# Substitutions in a minibinder against cellular retinoic acid-binding protein 1

The target is cellular retinoic acid-binding protein 1 from Gadus.

Target sequence: MVDQFVGTWKMSLSENFDEYMRAIGVGMASRQVGNVIKPKFIVSVAEGVISMKTQSTFKSTEIKFKLDEEFEERTADDRVTKVGSTIVSFINGKLVQKQTWDGRSTTLERALESGKLITTCTAGDVVAVRTYEREA

Starting minibinder: EEEVIEFYKSLPPEQQKQFIRFLYVLKILYGRSKKKGKSEEEIEEYLRYLVKDLMEEMKEEMKRQ

All structures and changes in binding described here are computational predictions, and none has been checked by measurement.

## The contacts along binder helices 2 and 3

Round 1 makes two substitutions in the binder, F22->L and E57->Y. F22, on helix 2, rests against target A29 and V33, while E57, on helix 3, hydrogen-bonds to target S30 and lies near the like charge of target D78. The pair is predicted to be damaging, so the starting design remains the running best. The variant cannot be placed reliably on the target. Leucine may cover the hydrophobic patch less fully, or tyrosine may fit poorly beside target S30.

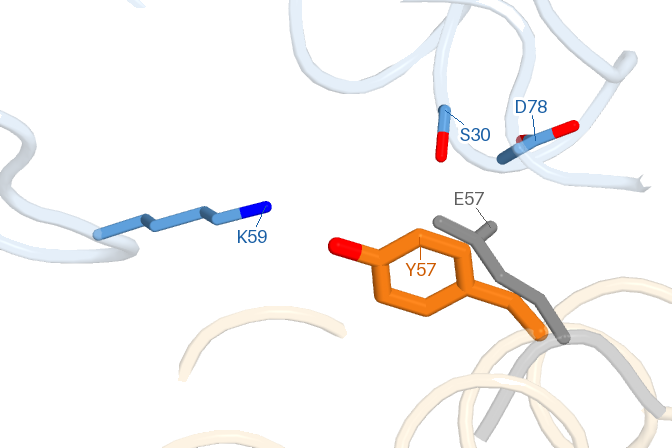
E57->Y laid onto the earlier design's pose, with the old side chain gray, the new one orange and target S30, K59 and D78 blue. Throughout, dashed lines are the polar contacts of just the one model drawn; only those that persist from model to model count as bonds in the text.

Round 2 combines Q18->L with F22->I. Binder Q18 leans on target F58, one helical turn from where F22 meets target A29 and V33. This is also predicted to be damaging, and no dependable complex emerges. Both variants so far exchange the ring at position 22 for a smaller aliphatic group, suggesting that hydrophobicity alone is insufficient there, although neither isolates the change.

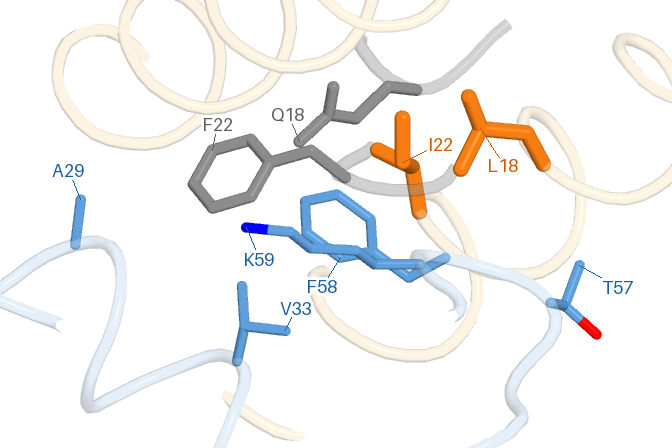
F22->I and Q18->L beside target A29, V33, T57, F58 and K59.

Round 3 tries V25->L and Y46->R. Binder V25 sits among target V33, V36 and I37, and Y46 hydrogen-bonds to target Q32. The prediction is that the substitutions are damaging, with the binding geometry left uncertain. The longer leucine might crowd a site that accommodates valine, but the new charge at position 46 could also be responsible.

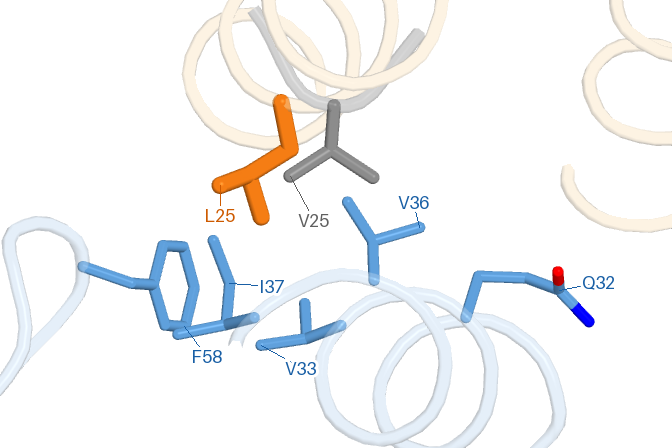
V25->L among target Q32, V33, V36, I37 and F58.

In round 4, R32->V shortens a binder side chain that touches target V36, and E57->A removes the group that bonds to target S30. Together they are predicted to be damaging. There is no trustworthy pose to inspect, but the loss of the E57 carboxylate, shared with round 1, is a plausible cause.

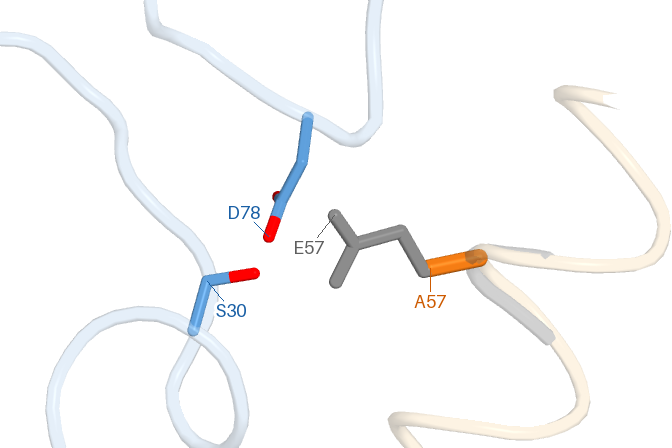
E57->A laid onto the earlier design's pose, near target S30 and D78.

## Around target M28, A29 and Q32

Round 5 changes helix 3 with Y46->E, D53->K and R64->I. Binder Y46 bonds to target Q32, and R64 touches target T81. Binder D53 hydrogen-bonds to the backbone of target M28 and A29 and forms a salt bridge with target R79. The set is predicted to be tolerated, leaving binding about unchanged, and is not carried forward.

E46 has no lasting contact, K53 lies against target M28, and I64 still reaches target T81. Meanwhile binder E57 meets target G27 and takes over the backbone bonds. Backbone NH groups at the start of a helix lack partners within it and welcome a carboxylate, so this handover may offset the losses.

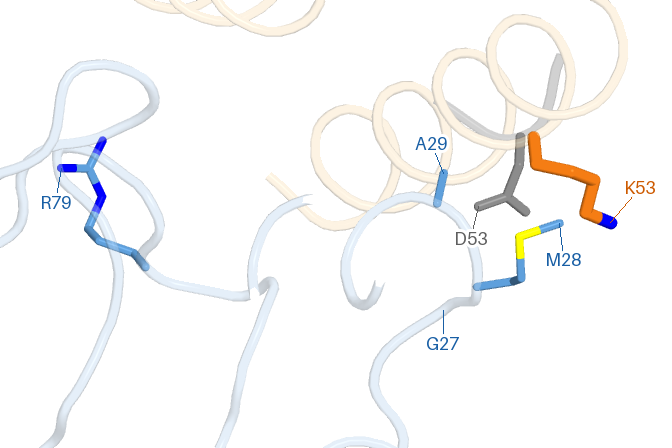
D53->K beside target G27, M28, A29 and R79.

Round 6 introduces L29->I and Y49->L. Binder L29 touches target Q32 and V36, while Y49 rests on target M28. The combination is predicted to be advantageous and becomes the running best. I29 keeps only target Q32, and L49 just grazes target M28. Elsewhere, binder V25 gains target Q32, and D53 adds a backbone hydrogen bond with target R79. Since the substituted residues themselves touch less, they may help by letting their neighbours settle, though their shares cannot be separated.

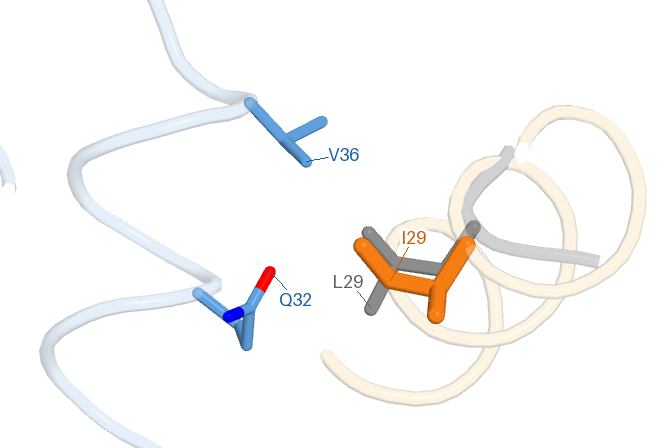
L29->I next to target Q32 and V36.

## The start of the target helix and the loop around R79

Round 7 applies L50->Y, E57->Y and Q65->I. Binder L50 contacts target M28 and Q32, E57 bonds to target S30, and the terminal Q65 has no stable partner. Against the new running best, the result is predicted to be damaging. Y50 adds target A29, while Y57 leaves target S30 to bond with target R74 and lie along D78 and R79 in that loop. Binder D53 loses its packing against target A29 and its backbone bond with target R79. The added rings may be displacing more useful interactions than they create.

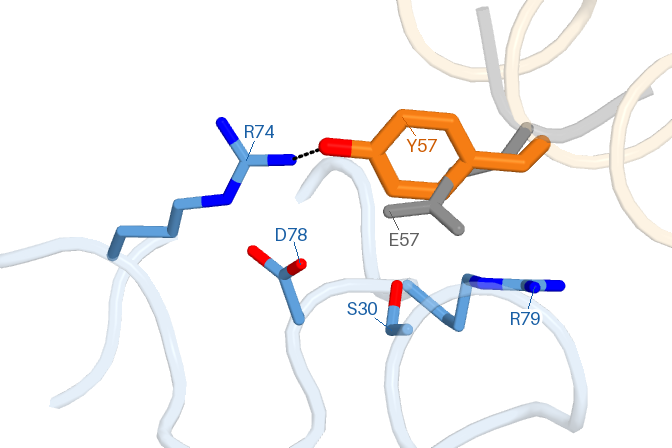
E57->Y with target S30, R74, D78 and R79.

Round 8 pairs L49->Y with D53->G. Binder L49 only brushes target M28, whereas D53 engages target M28, A29 and R79. These substitutions are predicted to be damaging. Y49 regains target M28, G53 scarcely reaches target A29, and E57 again inherits the backbone bonds. However, binder F22 loses target A29 and V25 loses target Q32. Glycine may weaken helix 3, or the returning tyrosine may undo the fit gained in round 6.

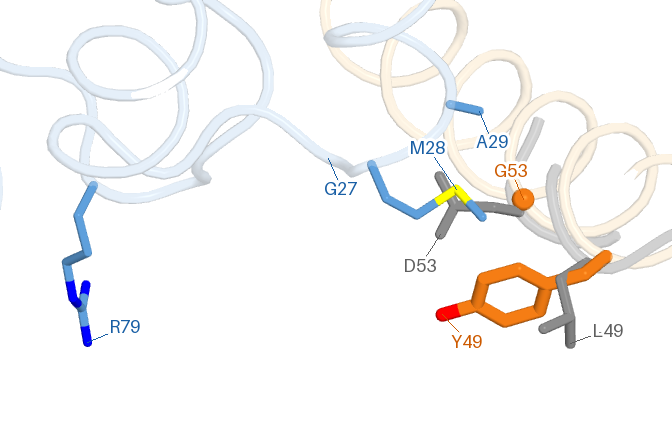
D53->G and L49->Y near target G27, M28, A29 and R79.

Round 9 makes Q18->D, E57->R and R64->F. Binder Q18 touches target F58, and E57 bonds to target S30. In the running best, R64 bonds to the backbone of target D78 and touches target T81. The trio is predicted to be severely damaging and yields no reliable pose. Arginine at 57 might seem a good partner for target D78, but it cannot accept hydrogen bonds as glutamate does. That may contribute, as may either accompanying substitution.

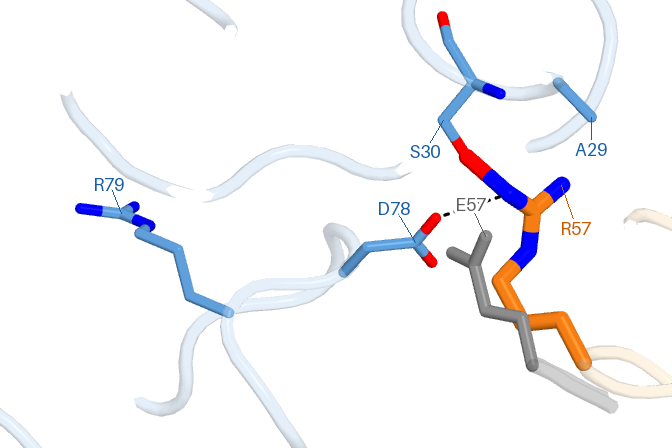
E57->R near target A29, S30, D78 and R79.

Round 10 reverses two charges with K63->D and R64->E. Binder K63 has no persistent contact, while R64 meets target D78 and T81. The reversal is predicted to be damaging. D63 stays clear of the target, E64 keeps only target T81, and binder D53 loses its bonds with target R79, although E61 picks up target V80. Extra negative charge near the target's acidic D77 and D78 may shift this end of helix 3.

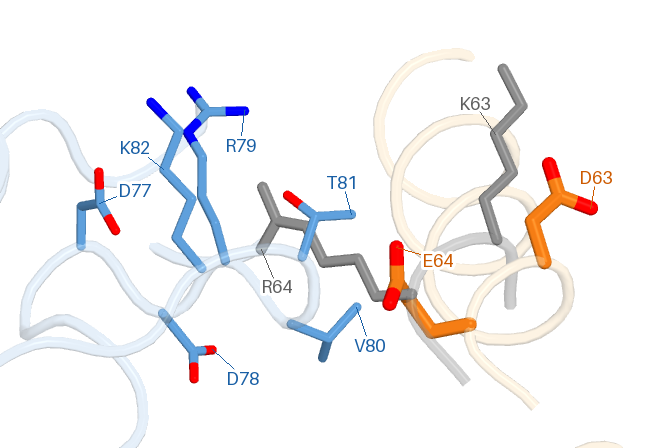
R64->E and K63->D alongside target residues D77 through K82.

## Between target M28 and the F58 loop

Round 11 brings R21->Q and D53->A. Binder R21 lies against target T57 and F58 and bonds to the backbone of the former. D53 holds the backbone of target M28 and A29, plus the salt bridge to target R79. This pair is predicted to be advantageous, and both substitutions join I29 and L49 in the running best.

Q21 preserves the packing and hydrogen-bonds to target T57, and A53 rests on target M28. Binder E57 takes the backbone bonds and is no longer close to target D78. A likely reading is that one carboxylate suffices at the start of the target helix, and that alanine makes room for it while supporting the binder's helix better than glycine. The handover alone cannot explain the gain, since rounds 5 and 8 also show it, and Q21 may deserve some of the credit.

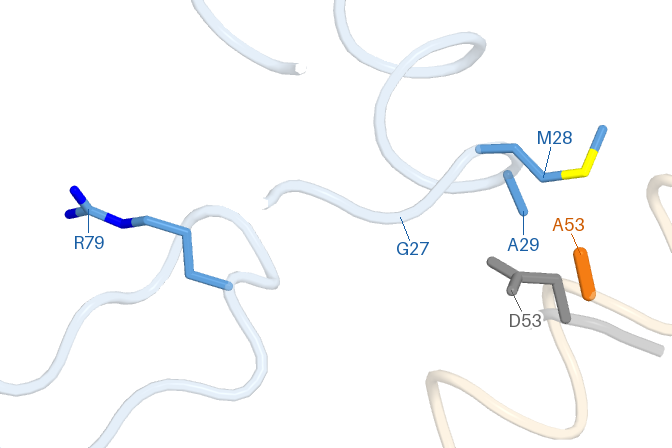
D53->A beside target G27, M28, A29 and R79.

Round 12 tests A53->L and L54->M, at binder positions touching target M28 and A29 respectively. The substitutions are predicted to be tolerated, with no clear change, and the running best stands. Each new side chain keeps its predecessor's partner. Binder Y46 gains target M28, while F22 loses target A29 and V25 loses target Q32, so the shifts may roughly cancel.

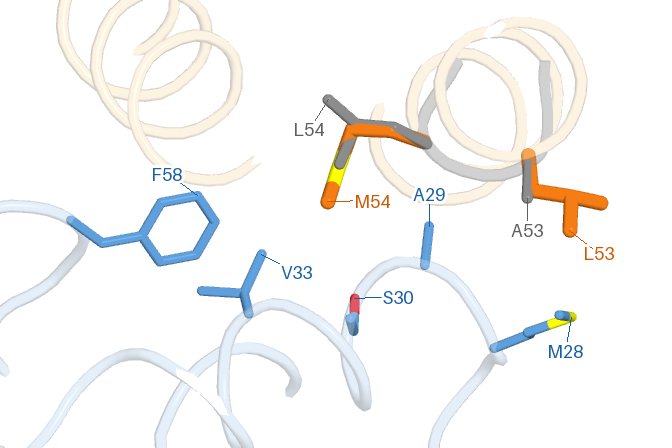
L54->M and A53->L with target M28, A29, S30, V33 and F58.

Round 13 combines Q18->E, F22->W and L54->F. Binder Q18 contacts target F58, F22 covers target A29 and V33, and L54 also meets target A29. The effect is predicted to be damaging. E18 lets go of the target, W22 bonds to the backbone of target A29 but loses target V33, and F54 stays on target A29. Binder Q21 trades target T57 for a bond to the backbone of target F58. Tryptophan may be too bulky here, especially beside another ring, though the charge at 18 could matter too.

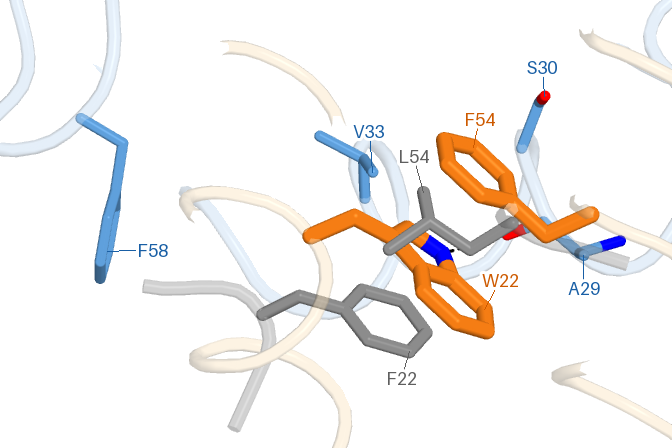
F22->W and L54->F around target A29, S30, V33 and F58.

## The hydrophobic centre and its rim

Round 14 makes F22->N, I29->Y and E61->P. Binder F22 sits on target A29 and V33, I29 touches target Q32, and E61 forms a salt bridge with target K59. The prediction is strongly damaging, without a credible bound arrangement. Each substitution offers a possible cause: asparagine puts a polar group on a hydrophobic patch, tyrosine adds bulk, and proline removes a charge while tending to break a helix.

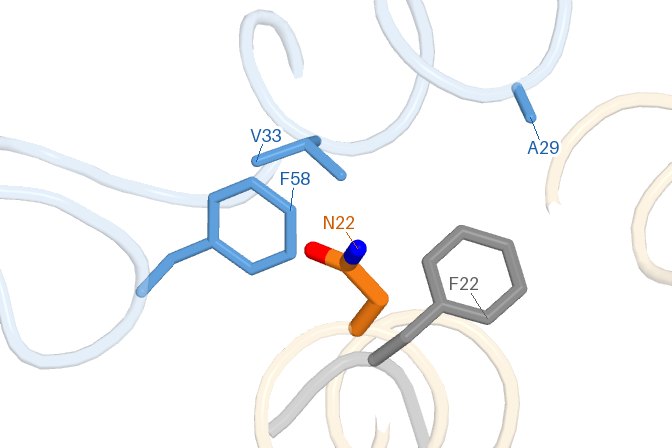
F22->N laid onto the earlier design's pose, beside target A29, V33 and F58.

Round 15 tries Y24->D, L49->Y and E60->A. Binder Y24 only skims target I37, and neither L49 nor E60 holds a lasting contact in the running best. The set is predicted to be severely damaging. D24 and A60 make no steady contact, Y49 returns to target M28, and binder V25 loses target Q32, as in round 8. These modest shifts do not explain so large an effect.

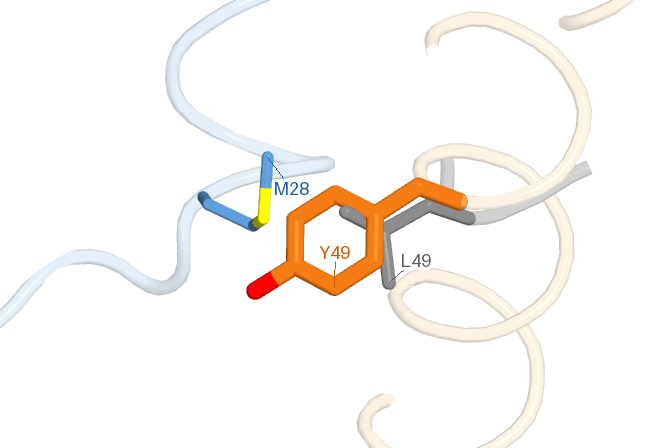
L49->Y next to target M28.

Round 16 introduces E1->D, S39->T and L54->F. Binder E1 and S39 lie in loops with no regular target contact, while L54 touches target A29. The combination is predicted to be advantageous, and all three substitutions are kept. D1 and T39 still make no contact, but F54 now spans target A29 and F58, while binder Y46 loses its hydrogen bond to target Q32. The added aromatic contact is the likeliest benefit, although it is not isolated. F54 lacks that contact in round 13, so its value may depend on neighbours such as binder F22.

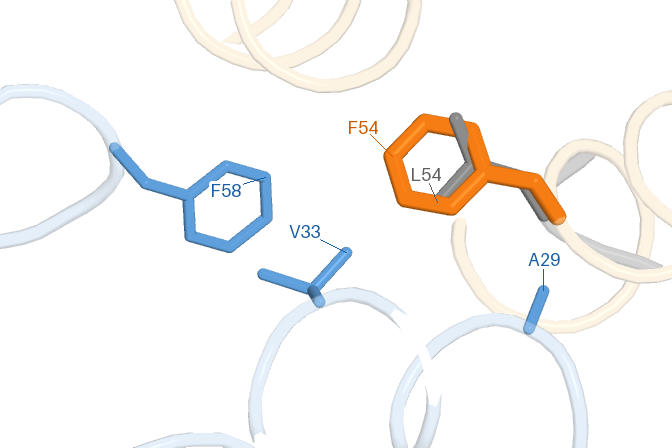
L54->F with target A29, V33 and F58.

## The interface as a whole

The best design overall comes from round 16 and is predicted to be far more favorable for binding than the start. It carries E1->D, R21->Q, L29->I, S39->T, Y49->L, D53->A and L54->F.

Final sequence: DEEVIEFYKSLPPEQQKQFIQFLYVLKIIYGRSKKKGKTEEEIEEYLRLLVKAFMEEMKEEMKRQ

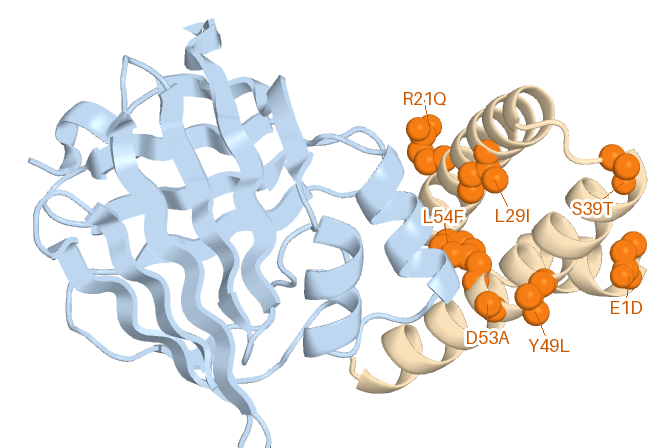
The final complex, with the target pale blue, the binder pale orange and side chains that differ from the start as orange spheres.

The predictions favor a closely fitted hydrophobic face against the target helix from M28 to V36. Binder F22 covers target A29 and V33, the compact V25 sits among target Q32, V33, V36 and I37, and F54 links target A29 to F58. Aliphatic side chains at binder positions 28, 29, 49 and 50 complete this face.

Around it, they favor well-placed hydrogen bonds. Binder E57 engages target S30 and the backbone from M28 to S30, with a small, helix-friendly alanine at binder position 53 leaving it room. Glutamines at binder positions 18 and 21 suit the target loop at T57 and F58, and binder E61 bonds to target T81. The salt bridge to target R79 appears dispensable.

The predictions disfavor designs that replace binder F22 or E57, enlarge V25, restore tyrosine at 49, put glycine or proline in helix 3, or place acidic residues at 18, 24 or 64. Every round changes several residues together, so these preferences are inferences, best supported at positions 22 and 57, where the pattern recurs with different replacements.